# A nanobody against a Micrococcales cupin protein

The target is an (S)-ureidoglycine aminohydrolase cupin domain-containing protein from Micrococcales.

Target sequence: MSAGGESAADEAAAVTGAGGVTGMQPGSVVHARGASLSHEPVEGWQKVSGEPTTAAHELGAFAGTEFGLWEMSAGSMLDVEADEVFLVIGGTATVEFLEPELPSIDLEPGSIVRLGEGMRTRWTVTGAPLRKLYVVEGGE

Starting nanobody, numbered sequentially along the chain: QVQLQESGGGLVQAGGSLRLSCAASGSISSIRNMTWYRQAPGKQREWVATMPITSEIYYASSVEGRFTLSRDNAKNTVYLQMNSLKPEDTAVYYCNLRMHYINYWGQGTQVTVSS

Folding the sequences together gives this model.
């Protein structure tokens, strides 16, 4: 991700530096609801209906995990999930579990969800945008 | 930190074949969602093919049947086998690796298909 000259998008995310180390340090704060995120169209295989876009912004690492913000605009998309926990910060959506097949869940602010690695899902955002804080296993 | 190294581009006559490679290095345990894109001069970037962490592979209709994705997990490398190449396939080809929520991009490799 190129950062530099677009740093105006980071005004609400006080920790995110333009091009260097971007991880949150002990004592810092990010106001997740107000952070600006850069969206891109979903991949062709993901698009189910509408013109959904997504954004992700890594905030940092802690105790062997990586965490950050993710957001999806209105529409429906397919996804293949990571092993993760997430907390919905804003918006509403439904998640269908296609493989393994499980009952669908409805998301609202405050929902905490556990996803397993490789789950195949369909996300439908009804109260856009849907924003979540994700926590996943760190890359190392 | 993950770094991607693309290779295998070049000049080929129509009907020919090329195999592109995208090798991932750095702090990864396995290849996850891997996507190839391409961009011809003056055009928007076009999705080509995606290999999610599952075994199912997706192709754009313009390349289906001609291009094949595969991977070598021991080498953290994904391959795009491009057969029956057409002049319309001429583009810079980019690999993208998504590790959960973080995207990594290669520098691109030029493929030129002469008529």
């Amino acid at each position: 991700m190129s950062a530099g000259g677009e740093s105006a998008a980071d005004e609400a995310a006080a920790v995110t530096g333009a091009g260097g180390v971007t991880g949150m340090q002990p004592g810092s704060v990010v106001h997740a609801r107000g952070a600006s995120l850069s969206h891109e169209p979903v991949e062709g295989w993901q698009k189910v209906s509408g013109e959904p876009t997504t954004a992700a912004h890594e905030l940092g690492a802690f105790a062997g995990t990586e965490f950050g913000l993710w957001e999806m605009s209105a529409g429906s998309m397919l996804d293949v999930e990571a092993d993760e926990v997430f907390l919905v910060i804003g918006g509403t959506a439904t998640v269908e579990f296609l493989e393994p097949e499980l009952p669908s869940i409805d998301l609202e602010p405050g929902s905490i969800v556990r996803l397993g690695e490789g789950m195949r899902t369909r996300w439908t955002v009804t109260g856009a945008p849907l924003r979540k804080l994700y926590v996943v296993e760190g890359g190392e | 930190q993950v770094q991607l190294q693309e290779s295998g581009g070049g000049l080929v006559q129509a009907g020919g074949s090329l195999r592109l490679s995208c090798a991932a290095s750095g702090s990864i345990s396995s290849i996850r969602n891997m996507t190839w894109y391409r961009q011809a001069p003056g055009k928007q970037r076009e999705w080509v093919a995606t290999m999610p962490i599952t075994s199912e592979i997706y192709y754009a209709s313009s390349v289906e049947g001609r291009f094949t994705l595969s991977r070598d997990n021991a080498k953290n490398t994904v391959y795009l086998q491009m057969n029956s190449l057409k002049p319309e396939d001429t583009a810079v080809y980019y690999c993208n690796l998504r590790m959960h929520y973080i995207n990594y991009w290669g520098q691109g490799t030029q493929v030129t298909v002469s008529s």

Every structure and binding effect described here comes from computation, and none has been measured.

Round 1. We change the nanobody's Tyr58 to Phe, in CDR2, where the tyrosine rests against the target's Trp45. Predicted affinity is essentially unchanged, and the starting design remains the incumbent. Phenylalanine meets Trp45 just as tyrosine does, so the hydroxyl appears dispensable here.

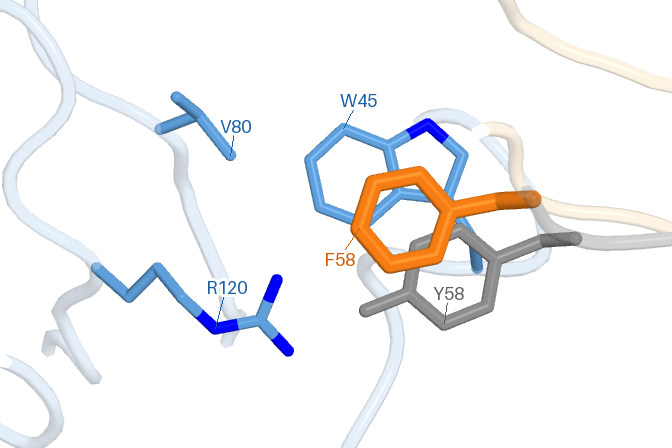
Tyr58 to Phe near the target's Trp45, Val80 and Arg120, with the old side chain gray, the new one orange and target residues blue. Dashes in these pictures mark polar contacts in a single prediction; only those that persist from model to model count as bonds in the text.

Round 2. At the same contact with the target's Trp45, we change Tyr58 to Ile. The design is predicted to bind far more weakly, and we drop it. It has no reliable placement on the target to inspect. Since phenylalanine is tolerated, the likely need is a flat ring, which a shorter, branched side chain cannot supply.

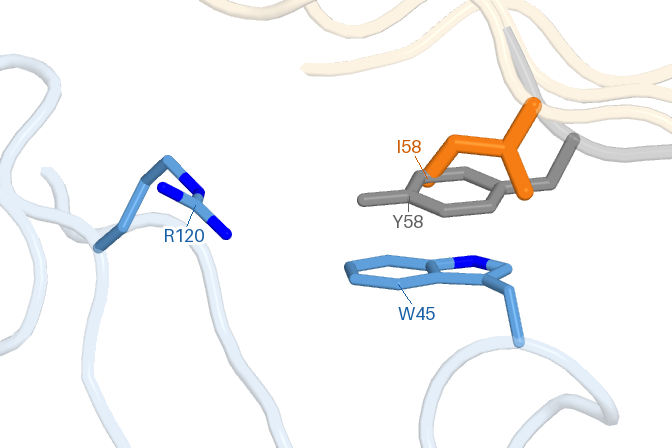
Tyr58 to Ile, with the target's Trp45 and Arg120.

Round 3. In CDR3, we change Tyr101 to Ala. This tyrosine nestles among the target's Ala56, Trp70, Glu84, Lys132, Tyr134 and Val136, hydrogen bonding to Glu84 and Lys132. The change is computed to be highly unfavorable, so Tyr101 stays. No dependable complex emerges. Alanine gives up both ring and hydroxyl, probably removing an anchor that suits a pocket with nonpolar walls and charged groups.

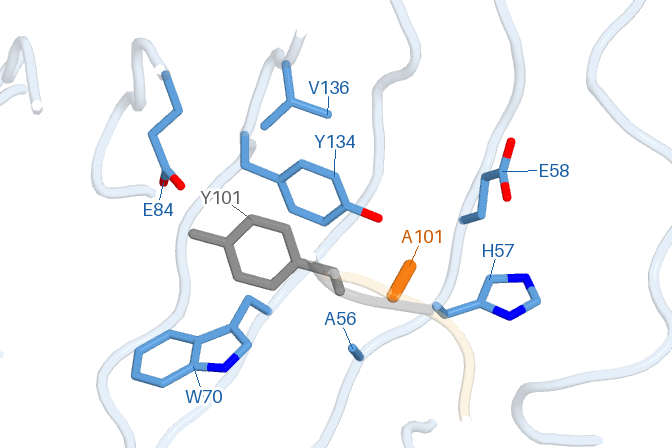
Tyr101 to Ala among target residues including Ala56, Trp70, Glu84, Tyr134 and Val136.

Round 4. We change Arg32 to Lys in CDR1, Glu56 to Ala in CDR2 and His100 to Phe in CDR3. Arg32 and Glu56 form salt bridges with the target's Glu117 and Arg120, respectively, while His100 lies against its Ala82 and Val136. Predicted affinity is much lower, and the incumbent stands. The binding position becomes uncertain. Disturbed charge pairs or a bulkier ring could be responsible, but we cannot separate the changes.

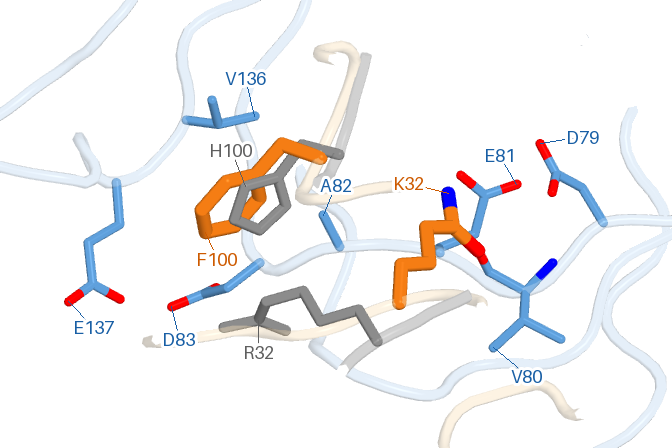
His100 to Phe and Arg32 to Lys, with the target's Asp79 through Asp83, Val136 and Glu137.

Round 5. We change Pro52 to Leu, a CDR2 position that touches the target's Trp45. This design is predicted to bind far more tightly and becomes the incumbent. Leucine keeps the Trp45 contact while the surroundings adjust. The nanobody's Arg32 gains a hydrogen bond to the target's Glu81 backbone, and its Asn33 and Trp47 engage the target's Glu43. Some contacts go, including the nanobody's Tyr37 bond to Glu43. Leucine may fill the space beside the tryptophan better, or losing proline's rigidity may let the loop settle.

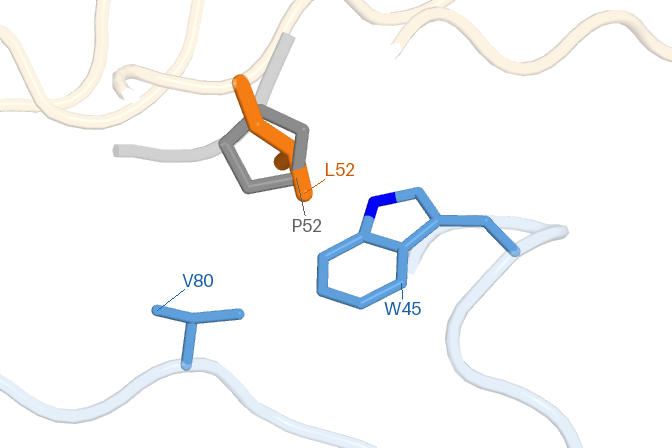
Pro52 to Leu, with the target's Trp45 and Val80.

Round 6. Next we change Arg32 to Pro. The arginine pairs with the target's Glu117, bonds to its Glu81 backbone and touches Ala82. Predicted affinity is sharply lower, so we keep arginine. Proline makes no lasting contact, and the nanobody shifts. Its Asn33, Trp47 and Thr50 lose hold of the target's Glu43, although Tyr37 regains its bond there. The cause could be the missing charge, the constrained backbone or both.

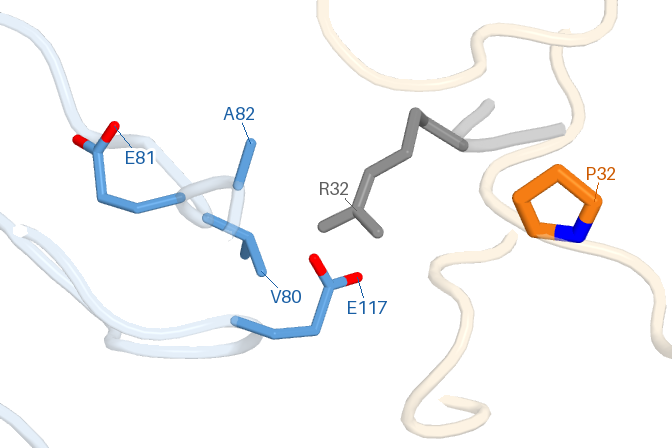
Arg32 to Pro, with the target's Val80, Glu81, Ala82 and Glu117.

Round 7. We change Thr50 to Val, Tyr58 to Trp and Ile102 to Leu. Thr50, in CDR2, hydrogen bonds to the target's Glu43 and, like Tyr58, touches its Trp45. Ile102, in CDR3, leans on the target's Glu58. The combination is computed to be very unfavorable and is set aside. The model cannot dock it convincingly. Valine lacks threonine's hydroxyl and tryptophan may be too large, but no change is tested alone.

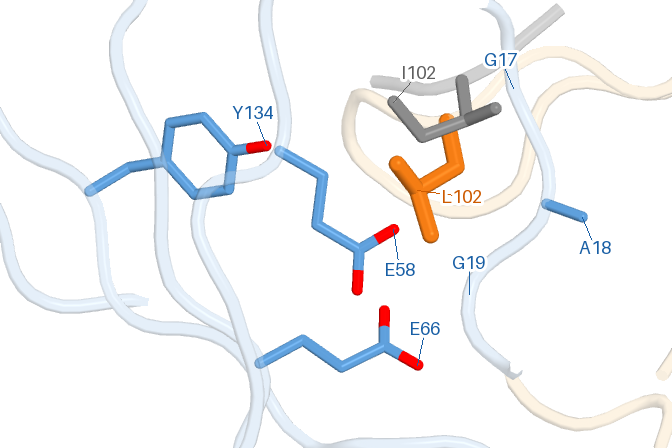
Ile102 to Leu, with target residues including Glu58, Glu66 and Tyr134.

Round 8. We change Arg32 to Met, at the position that reaches the target's Glu81, Ala82 and Glu117. The nanobody is predicted to bind much more weakly, and the incumbent holds. Methionine finds no stable partner, the complex shifts, and the same contacts with the target's Glu43 disappear as with proline. Because methionine is long and flexible, backbone strain is unlikely to be the whole story. This acidic patch seems to favor arginine's charge and hydrogen bond donors.

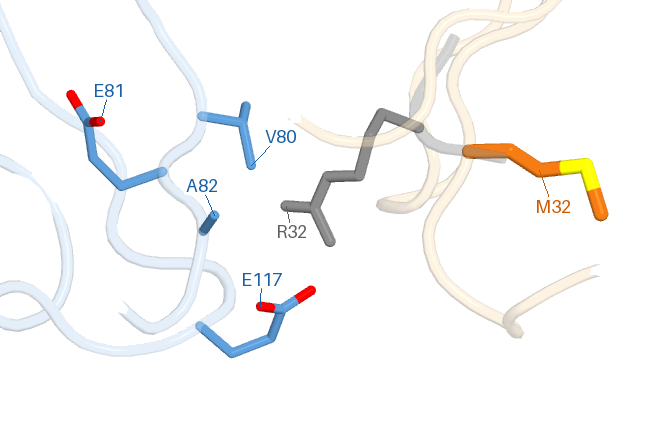
Arg32 to Met, with the target's Val80, Glu81, Ala82 and Glu117.

Round 9. We change Ser27 to Asp and Asn33 to Ser in CDR1, along with Ile102 to Phe. Ser27 grazes the target's Gly139 and Glu140, Asn33 bonds to its Glu43, and Ile102 contacts its Glu58. Predicted affinity is far lower, and we keep none of them. Asp27 loses touch, Ser33 only brushes Glu43, and Phe102 still meets Glu58. The nanobody's Arg32 trades the target's Glu117 for Asp79 and loses its backbone bond. Repulsion from Glu140 and a looser grip on Glu43 are plausible causes, though neither is isolated.

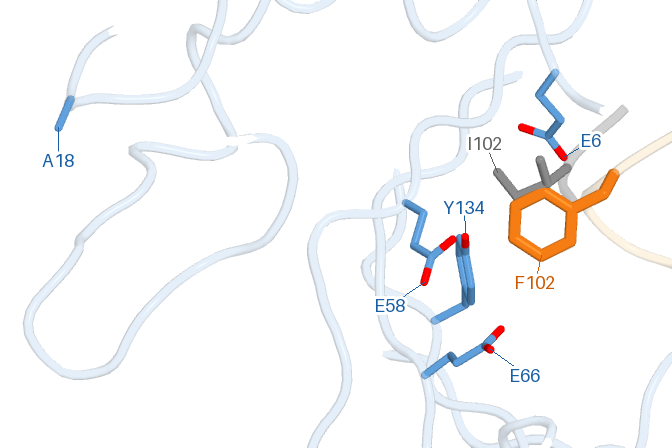
Ile102 to Phe, with target residues including Ala18, Glu58, Glu66 and Tyr134.

Round 10. In CDR3 we change Met99 to Lys, where methionine has no consistent contact with the target. Predicted affinity is higher, giving us a new incumbent that carries Leu52 and Lys99. The lysine forms a salt bridge with the target's Glu66. Around the target's Glu43, the nanobody's Tyr37 bond returns, Thr50 packs in and the Asn33 bond goes. An unused position has probably become useful by offering positive charge to an acidic surface.

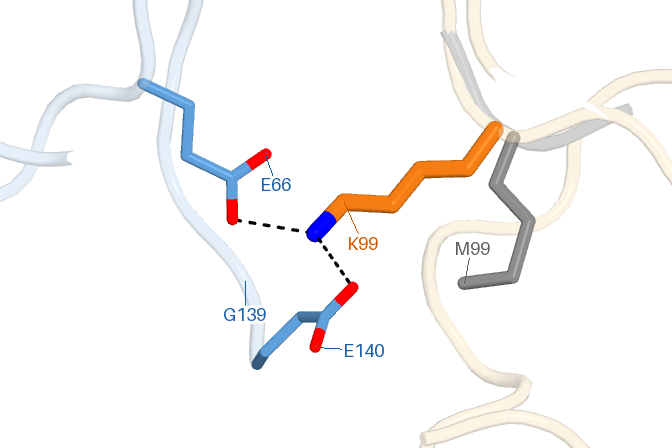
Met99 to Lys, with the target's Glu66, Gly139 and Glu140.

Round 11. We change Ser30 to His and Asn33 to Arg in CDR1, plus His100 to Asn. In the incumbent, neither Ser30 nor Asn33 holds a steady contact, while His100 touches the target's Val136 and bonds to its Glu137 backbone. The set is computed to be favorable, and all of it joins the incumbent.

His30 lies against the target's Glu137 and bonds to its Gly138 backbone. Arg33 forms salt bridges with the target's Glu43 and Asp79 and rests on Trp45, while Asn100 preserves histidine's contacts. The nanobody's Arg32 moves from the target's Glu117 toward Asp79, Val80 and Glu81, and Lys99 loses its salt bridge. The new CDR1 contacts may explain the gain, but the credit belongs to the group.

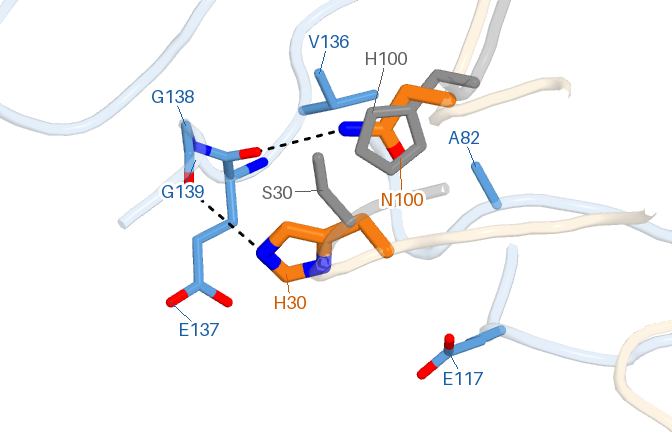
His100 to Asn and Ser30 to His, with target residues including Ala82 and Val136 through Gly139.

Round 12. We change Ile28 to Thr in CDR1, and Ser55 to Gly and Glu56 to Ile in CDR2. Of the old residues, only Glu56 engages the target, pairing with Arg120 while sitting near the like-charged Glu99. Predicted affinity stays about level, and the incumbent is retained. Thr28 and Gly55 remain out of contact, and Ile56 packs against Arg120, which the nanobody's Leu52 and Tyr58 release. New packing and relief from repulsion may offset the lost salt bridge.

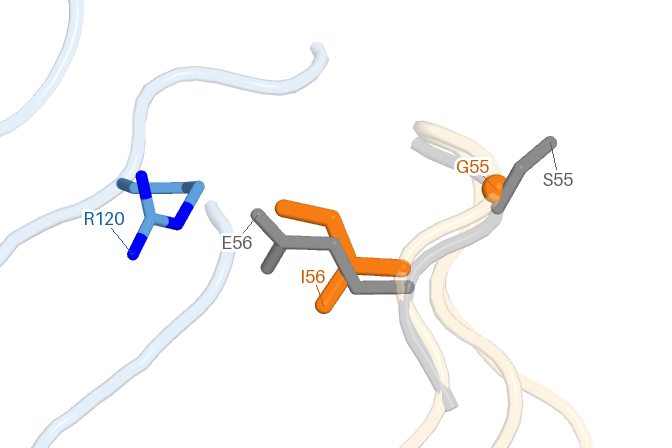
Glu56 to Ile and Ser55 to Gly, with the target's Arg120.

Round 13. We change Arg32 to Phe. The arginine now forms salt bridges with the target's Asp79 and Glu81, bonds to its Val80 backbone and touches Ala82. The design is predicted to bind more weakly, so arginine stays. Phenylalanine rests on the target's Ala82 and Glu117 but cannot make those polar bonds, and the nanobody's His30, Arg33 and Leu52 each lose some packing. As with proline and methionine, a nonpolar side chain seems a poor match for this acidic patch.

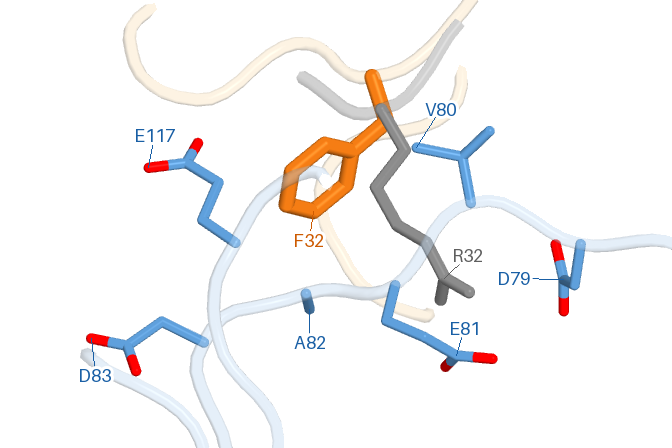
Arg32 to Phe, with the target's Asp79 through Asp83 and Glu117.

Round 14. In CDR2 we change Thr54 to Asn, where threonine sits against the target's Gly118. The computed effect is about neutral, and the incumbent remains. Asparagine only skims the target's Val80 and Arg120, while the nanobody's Arg32 swings from Asp79 back to Glu117. Position 54 appears to contribute little with either side chain.

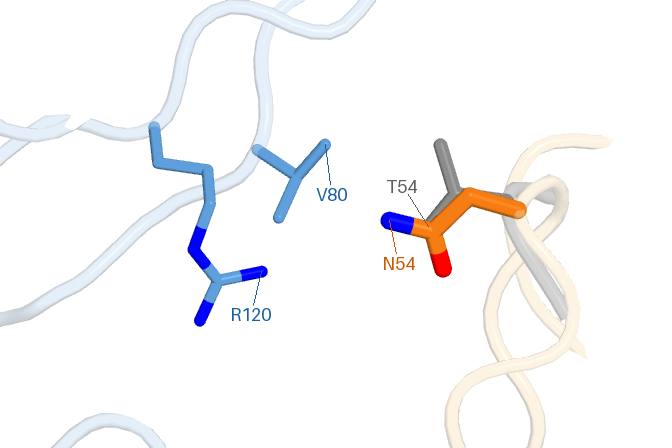
Thr54 to Asn, with the old nanobody overlaid on the new pose beside the target's Val80 and Arg120.

Round 15. We change Ile28 to Thr on its own, at a position with no persistent target contact. Predicted affinity hardly moves, and we keep the incumbent. Threonine also stays clear of the target. The nanobody's Arg32 makes the same switch as in round 14, which suggests it has similarly good alternative arrangements among the acidic residues.

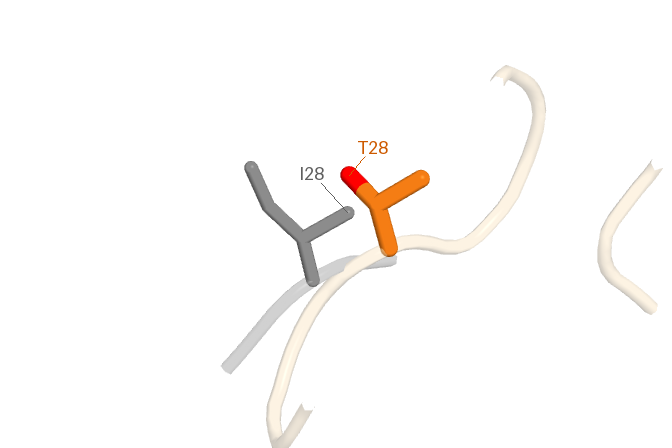
Ile28 to Thr, with no target residue close enough to be drawn.

The best design is the incumbent from round 11, carrying Ser30 to His, Asn33 to Arg, Pro52 to Leu, Met99 to Lys and His100 to Asn. It is predicted to bind far more tightly than the starting nanobody, with a confidently modelled interface.

Its sequence is: QVQLQESGGGLVQAGGSLRLSCAASGSISHIRRMTWYRQAPGKQREWVATMLITSEIYYASSVEGRFTLSRDNAKNTVYLQMNSLKPEDTAVYYCNLRKNYINYWGQGTQVTVSS

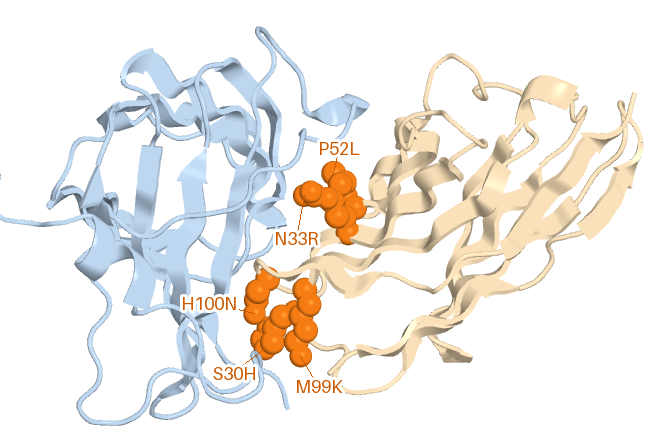
The whole final complex, with the target pale blue, the nanobody pale orange and side chains that differ from the start as orange spheres.

So what does this target want? The predictions favor positive charge facing its acidic surface, most clearly the nanobody's Arg32 near the target's Asp79, Glu81 and Glu117. Lys99 is favored too, although its salt bridge does not persist, and Arg33 and His30 are supported as part of a group. Around the target's Trp45, the predictions favor leucine at nanobody position 52 and tyrosine or phenylalanine at 58. The nanobody's Thr35, Tyr37 and Thr50 offer hydroxyls to the target's Glu43, with Trp47 packed alongside, while Tyr101 fills the pocket by the target's Trp70 and Tyr134.

Nanobody positions 28 and 54 tolerate the changes tried, as do 55 and 56 in combination. What the predictions advise against is a nonpolar residue at 32, trading the ring at 58 for a branched side chain, or shrinking Tyr101 to alanine.